Substitutions in a nanobody against a phage head-tail joining protein

The target was a phage head-tail joining protein from Bacillota: MRYRNKLELYGSSLVENELGELSKDFGKIKDVYCEIIPSHGGVKSIGGTEVEESFTMQRIFIRKKSIKEPKIDMYFKDSLGCKYEVLDFFPNYKNNAEWEFRTRINYE

The starting nanobody, numbered sequentially along its chain, was: QVQLQESGGGLVQAGGSLRLSCAASGSLSGNASEGWYRQAPGKQREFVAISHPDVTFYAGSVKGRFTISRDNAKNTVYLQMNSLEPEDTAVYYCNVIDGGVLYWGQGTQVTVSA

Computed backbone of the complex, before any changes:
Amino acid sequence: MRYRNKLELYGSSLVENELGELSKDFGKIKDVYCEIIPSHGGVKSIGGTEVEESFTMQRIFIRKKSIKEPKIDMYFKDSLGCKYEVLDFFPNYKNNAEWEFRTRINYE
Amino acid sequence: QVQLQESGGGLVQAGGSLRLSCAASGSLSGNASEGWYRQAPGKQREFVAISHPDVTFYAGSVKGRFTISRDNAKNTVYLQMNSLEPEDTAVYYCNVIDGGVLYWGQGTQVTVSA
Repeated sequence: MRYRNKLELYGSSLVENELGELSKDFGKIKDVYCEIIPSHGGVKSIGGTEVEESFTMQRIFIRKKSIKEPKIDMYFKDSLGCKYEVLDFFPNYKNNAEWEFRTRINYE
Repeated sequence: QVQLQESGGGLVQAGGSLRLSCAASGSLSGNASEGWYRQAPGKQREFVAISHPDVTFYAGSVKGRFTISRDNAKNTVYLQMNSLEPEDTAVYYCNVIDGGVLYWGQGTQVTVSA
């Protein structure tokens, strides 16, 4: 299989206290194995005027079994500490067993 | 090439409603996402809603109050905003994600008075 990249998945989860009250806890959920395919393009239009800003969109393909409920507030982190901010996600049209996440790297 | 034009902003009292429109000119693929972000003064731009043909998401702060919808014949996406609060005051930006590219509109001002 082509899922040779290992990323950390971060997101919100619900944590129940001893009184049965739910609260959100944001942090690492799990490690995921994925394929990462860069896609060149960038921002083409800002404010009705065409302006190209360079960035490389990182397309991340992950088995649906690895992430059952993907959410837009999730992000991925690699071993170098780079964060992949989720822009959107959807079922991969060529392989319905996968999510495709479209992401950009966000340096802190 | 895609150009985006927002409309429908304005001044509204708390509890009121507005409908924003974003018309896209040009060709979008069948895999394009269309959505809305907003930016309040002194704050970073934040996600509001996005619609992909297979998946729709909302920010938690607007879920249940805002509805995104599409009119493919007009190549237009809408944001219906109900139960508006002063905290919803911002410039609202339409965006499109298609073919590795992120497109933005000029923005439309929404002001919610108490």

All structures and effects described here came from computational predictions, and none was measured.

The first candidate changed serine 33 to threonine in CDR1, which shifted predicted binding very unfavorably. Ser33 had hydrogen-bonded to the target's Asp88 and Arg102, whereas the threonine variant could not be placed reliably. Threonine keeps the hydroxyl, so its extra methyl group may have been the obstacle.

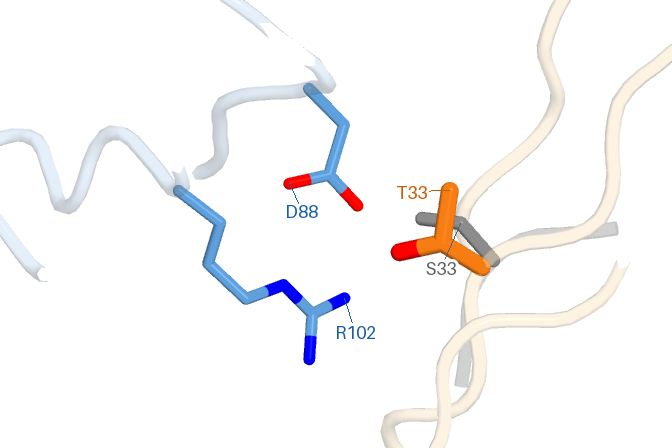
Serine 33 (gray) to threonine (orange), overlaid on the parent pose beside target Asp88 and Arg102 (blue). Each close-up shows one of several predicted models, with close polar atoms joined by dashes; some don't hold up in repeat predictions, and the text doesn't count them.

With asparagine 31 to proline and leucine 102 to tryptophan engineered in, the nanobody was predicted to be a far looser partner. Asn31 had touched target Phe90 and Arg102, while Leu102 in CDR3 had paired its backbone with target Gly42 and Lys44 and rested against Val43 and Phe55. No dependable complex emerged, and either change could have been responsible.

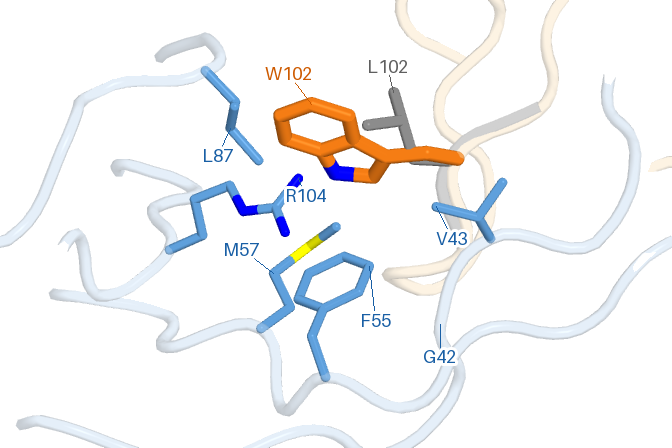
Leucine 102 to tryptophan, overlaid on the parent pose near target Val43, Phe55, Met57 and Leu87.

What glycine 100 to tyrosine did to modelled binding was strengthen it. This CDR3 position kept its backbone hydrogen bond to target Gly42, and the new ring reached Ser39, His40, Met57 and Arg59, probably covering surface that glycine had left bare. The nanobody's Gly99 also gained a backbone hydrogen bond to target Arg102. This candidate became the parent sequence.

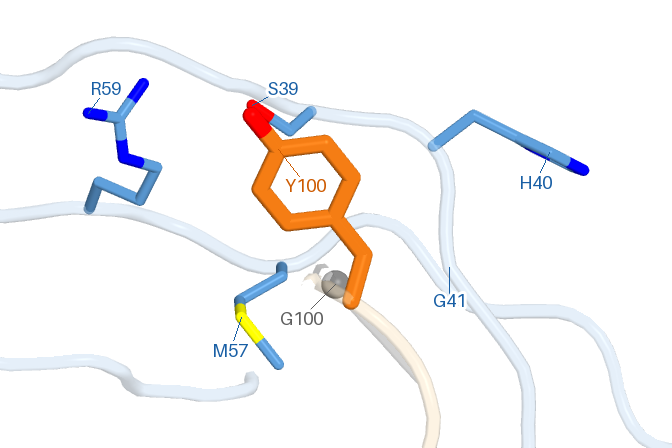
Glycine 100 to tyrosine, with target Ser39, His40, Met57 and Arg59.

Histidine 52 to asparagine and phenylalanine 57 to aspartate, when placed in CDR2 of the parent sequence, shifted predicted binding favorably. Position 52 traded contact with target Phe90 for a hydrogen bond to the Phe89 backbone. Asp57 stayed against target Lys71 and Ile72, adding a salt bridge to the lysine and a hydrogen bond to the isoleucine's backbone. These polar pairings plausibly outweighed the contacts lost by the nanobody's Asn31 and Val55. Both substitutions were carried forward, their separate shares unknown.

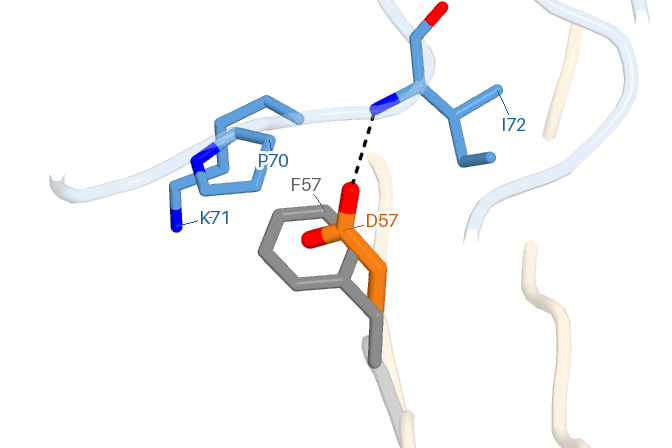
Phenylalanine 57 to aspartate, with target Pro70, Lys71 and Ile72.

Given aspartate 54 to arginine and glycine 99 to glutamate, the nanobody was modelled as an essentially unchanged partner. Arg54 kept the contact with target Pro91 and added Tyr93, and Glu99 made the same backbone bond to target Arg102 as glycine had. Neither new charge found a salt bridge, and the pair was not kept.

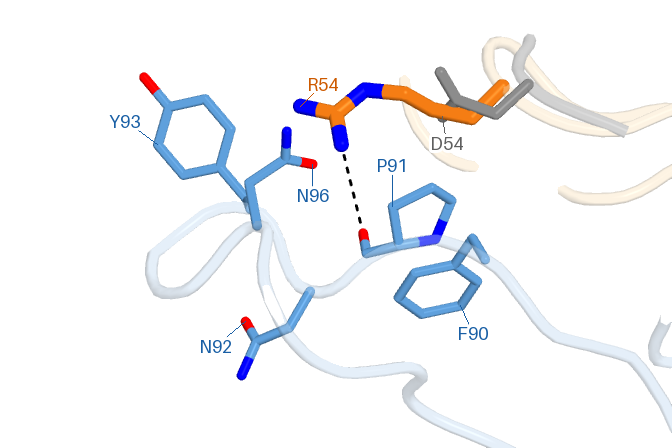
Aspartate 54 to arginine, with target Phe90, Pro91 and Tyr93.

The computed effect of isoleucine 97 to aspartate with leucine 102 to methionine was to weaken binding greatly. Ile97 had lain against target Leu87, Asp88 and Arg102, and Leu102 against target Val43, Phe55 and Leu87. The variant had no trustworthy placement. A carboxylate beside Leu87 and the acidic Asp88 seemed a likely cost, although the methionine could not be cleared.

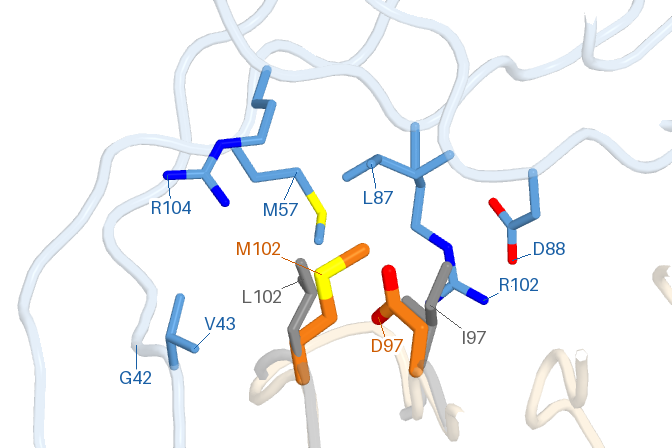
Isoleucine 97 to aspartate and leucine 102 to methionine, overlaid on the parent pose near target Val43, Leu87 and Asp88.

Serine 33 to glycine and aspartate 98 to tyrosine together shifted predicted binding sharply for the worse. Ser33 had hydrogen-bonded to target Asp88, while Asp98 had only grazed target Arg102. The binding mode became uncertain, perhaps through loss of the serine hydroxyl, though the tyrosine may have contributed.

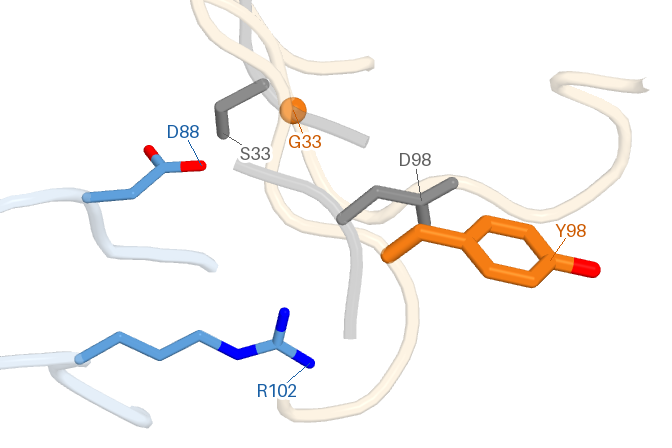
Serine 33 to glycine and aspartate 98 to tyrosine, with target Asp88 and Arg102.

With asparagine 31 to tyrosine, the target was expected to find the nanobody much the same partner. Both residues only brushed target Arg102, suggesting that this position now lay at the margin of the interface. The nanobody's Gln1 lost contact with target Lys44 and Glu50 at no evident cost. The parent sequence was retained.

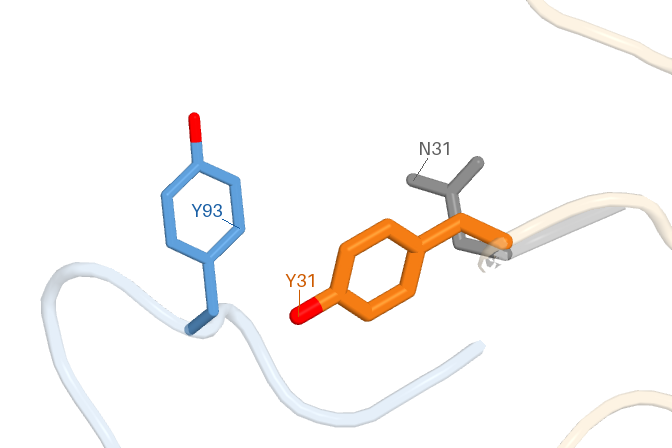
Asparagine 31 to tyrosine, with target Tyr93.

What leucine 102 to asparagine did to predicted binding was weaken it severely, leaving no credible arrangement of the complex. Asparagine could in principle make the same backbone bonds to target Gly42 and Lys44. The result therefore pointed to the side chain, a polar amide being a poor match for the target's hydrophobic Val43, Phe55 and Leu87.

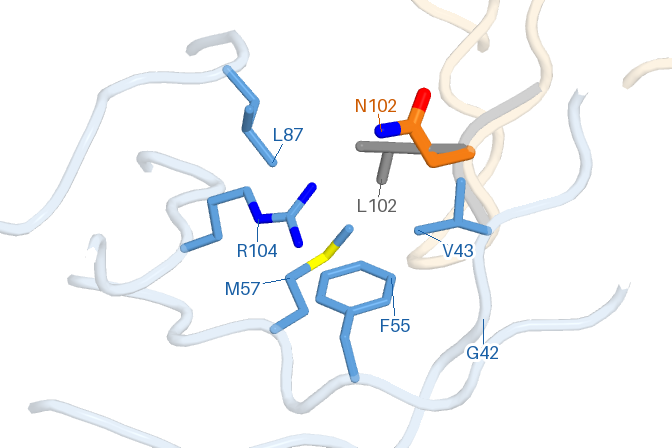
Leucine 102 to asparagine, overlaid on the parent pose near target Val43, Phe55 and Leu87.

Serine 33 to glutamine and aspartate 98 to glycine, placed in the parent sequence, moved modelled binding far in the unfavorable direction. The nanobody could not be positioned with confidence. Glutamine may have been too long to reproduce serine's bond to target Asp88, and glycine may have loosened CDR3, but the two effects were not separated.

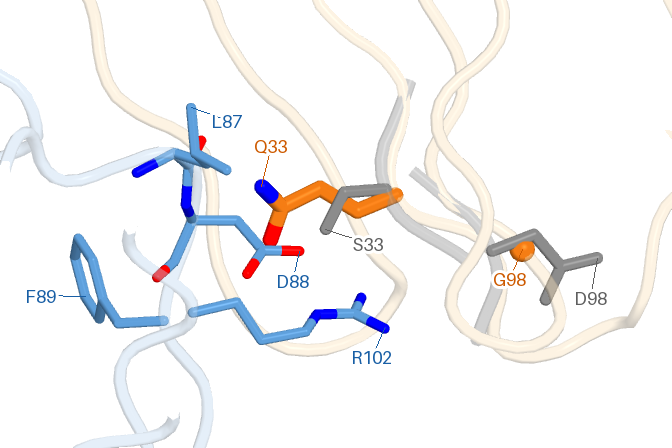
Serine 33 to glutamine and aspartate 98 to glycine, overlaid on the parent pose near target Asp88 and Arg102.

Engineering in serine 33 to phenylalanine and leucine 102 to tyrosine made for a much looser predicted partner, with no reliable geometry. Phenylalanine removed the hydroxyl that had engaged target Asp88, and tyrosine brought a larger, more polar group to the position facing target Val43 and Phe55. Either might have been enough.

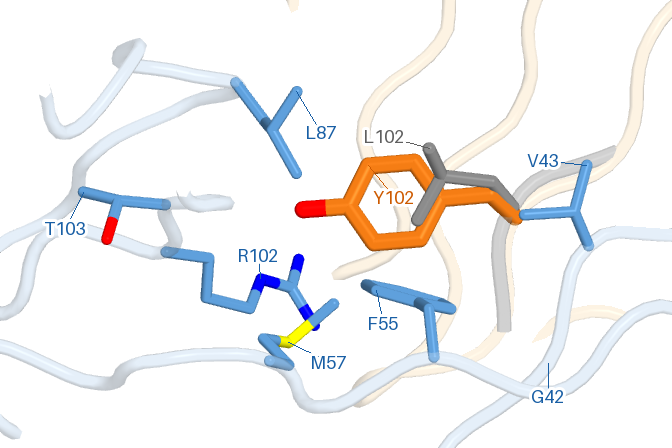
Leucine 102 to tyrosine, overlaid on the parent pose near target Val43, Phe55 and Leu87.

The effect of serine 33 to tyrosine with asparagine 52 to isoleucine was to weaken computed binding greatly. The original residues had hydrogen-bonded to neighboring target sites, Asp88 and the Phe89 backbone. Replacing both small polar side chains plausibly undid that pairing, although the variant's structure was too uncertain to show it.

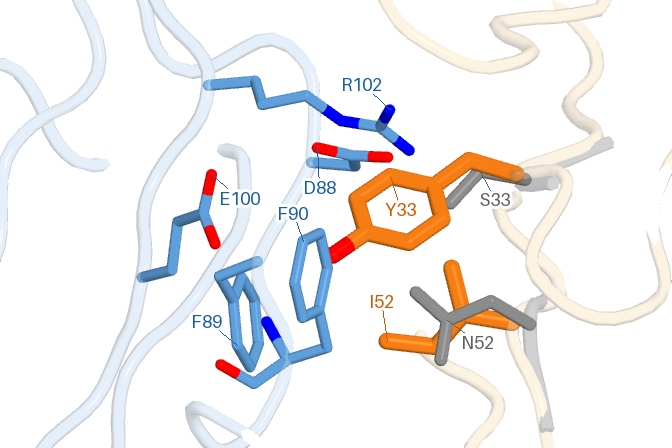
Serine 33 to tyrosine and asparagine 52 to isoleucine, overlaid on the parent pose near target Asp88, Phe89 and Phe90.

Isoleucine 50 to leucine and isoleucine 97 to leucine, when placed in the parent sequence, shifted predicted binding favorably. Leu50 in CDR2 still touched target Ile72 and Asp88. Leu97 in CDR3 kept target Leu87 and Arg102 but exchanged Asp88 for Met57, a more natural neighbor for a hydrocarbon. A better fit of shapes may have offset losses elsewhere, including a hydrogen bond from Tyr100 to target Arg59 and the contact of Leu102 with target Val43. Neither leucine was tested alone, and both were carried forward.

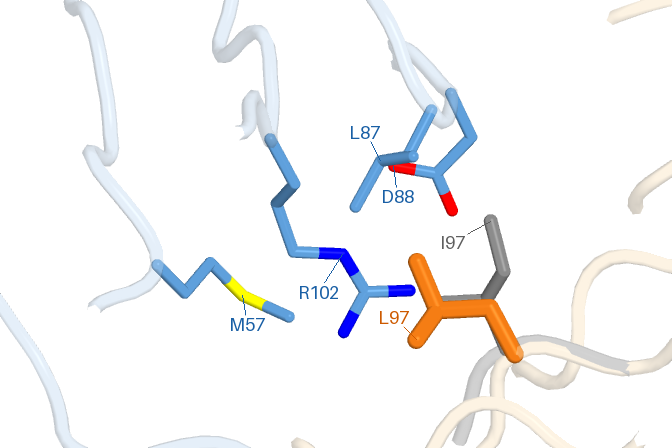
Isoleucine 97 to leucine, with target Met57, Leu87, Asp88 and Arg102.

With serine 33 to leucine alone, the target was predicted to find the nanobody a far looser partner, and no convincing complex was obtained. Leucine is bulkier than serine and its side chain cannot hydrogen-bond to target Asp88. Along with the threonine result, this suggested that the site needed both small size and a hydroxyl.

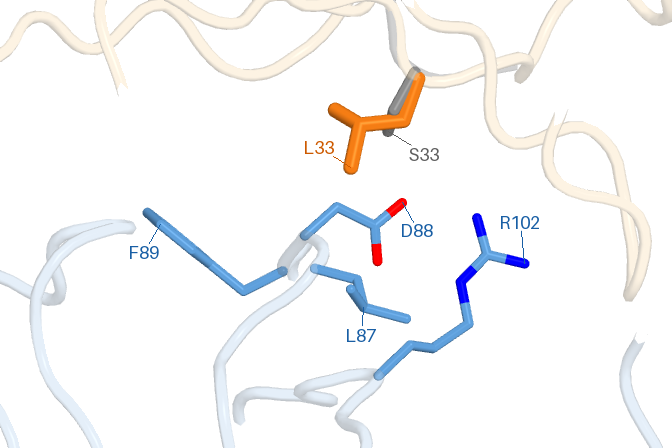
Serine 33 to leucine, overlaid on the parent pose near target Leu87, Asp88 and Arg102.

What leucine 50 to valine and tyrosine 103 to tryptophan did to modelled binding was weaken it greatly. The shorter Val50 still reached target Ile72 but no longer Asp88, while Trp103 lay against target Lys44 as tyrosine had. So modest a change in contacts did not explain the size of the loss.

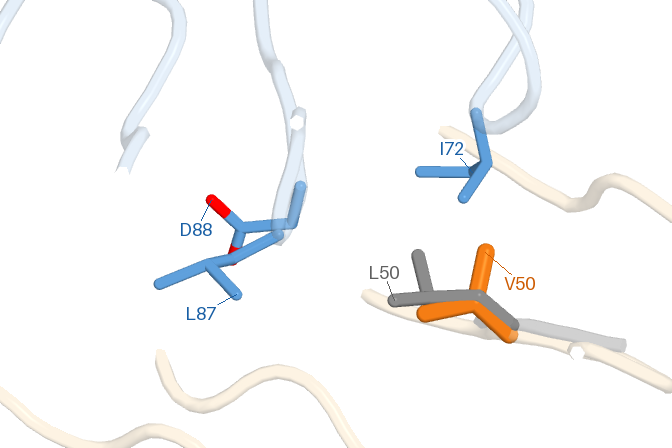
Leucine 50 to valine, with target Ile72, Leu87 and Asp88.

Asparagine 52 to methionine and valine 55 to isoleucine shifted computed binding very unfavorably. Met52 touched target Ile72, Asp88 and Phe89 but lacked asparagine's hydrogen bond to the Phe89 backbone. Ile55 kept target Phe89 and added Trp99. The extra nonpolar contact may have been a poor exchange for that bond, or the larger pair may have crowded CDR2.

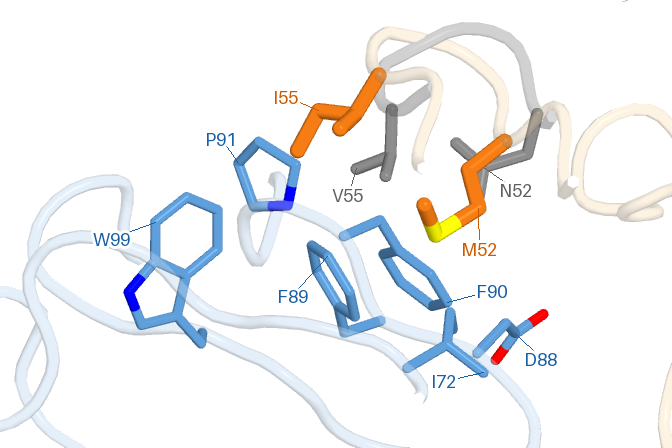
Asparagine 52 to methionine and valine 55 to isoleucine, with target Ile72, Asp88, Phe89 and Trp99.

Once aspartate 54 to serine and valine 101 to isoleucine were introduced, the nanobody was predicted to be about as tight a partner as before. Ser54 preserved the contact with target Pro91, and Ile101 kept target Lys44 while adding Gly42. Both positions appeared to accept these changes without benefit, and the parent sequence stood.

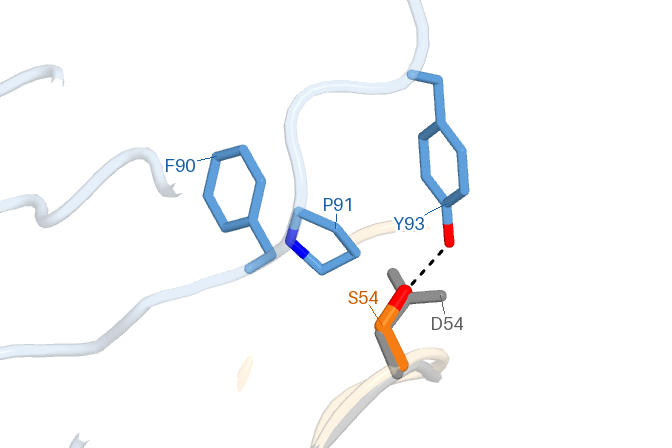
Aspartate 54 to serine, with target Phe90, Pro91 and Tyr93.

The predicted effect of aspartate 57 to tyrosine with leucine 102 to phenylalanine was to weaken binding greatly. Tyr57 remained against target Lys71 and Ile72 but lost the salt bridge and the hydrogen bond. Phe102 kept leucine's backbone bonds and gained contact with target Val43, Phe55 and Leu87. The missing polar bonds offered the simplest explanation, though strain from the larger ring at 102 was not excluded.

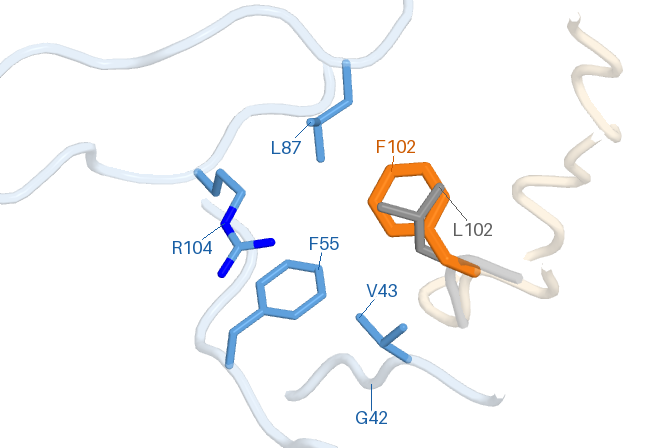
Leucine 102 to phenylalanine, with target Val43, Phe55 and Leu87.

The best design overall combined Leu50, Asn52, Asp57, Leu97 and Tyr100, and was predicted to bind far better than the starting nanobody, with a confidently modelled interface: QVQLQESGGGLVQAGGSLRLSCAASGSLSGNASEGWYRQAPGKQREFVALSNPDVTDYAGSVKGRFTISRDNAKNTVYLQMNSLEPEDTAVYYCNVLDGYVLYWGQGTQVTVSA

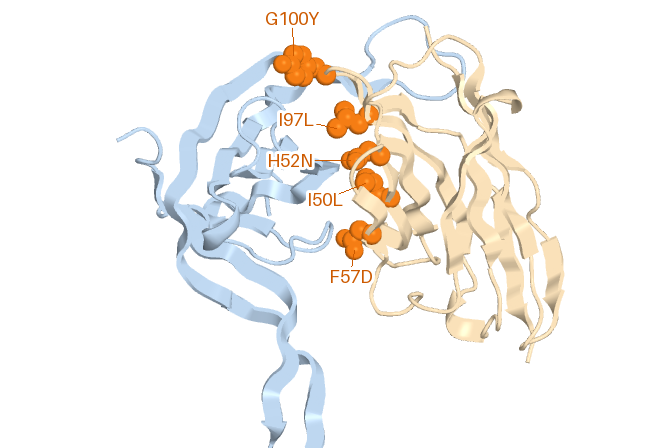
The final complex, with the target pale blue, the nanobody pale orange and the side chains that differ from the start as orange spheres.

The predictions favored a binder whose CDR3 and adjoining framework paired backbone to backbone with target Gly42, Lys44 and Ile46, through positions 100, 102 and 104. In that region they favored tyrosine at 100, covering target Ser39, Met57 and Arg59, and leucine at 97 and 102. Across the rest of the site they favored short, precisely placed polar groups: Ser33 bonded to target Asp88, Asn52 to the target's Phe89 backbone, and Asp57 to target Lys71 and the Ile72 backbone, with Leu50 against target Ile72 and Asp88. Binder positions 31, 54, 99 and 101 tolerated some changes without gain.

The clearest things to avoid, by these predictions, were replacing the binder's Ser33 and putting a polar residue such as asparagine at 102. Methionine or aromatics at 102, a charge at 97, valine at 50, tryptophan at 103, and giving up the polar bonds at 52 or 57 were also suspect, although each was seen only alongside another substitution.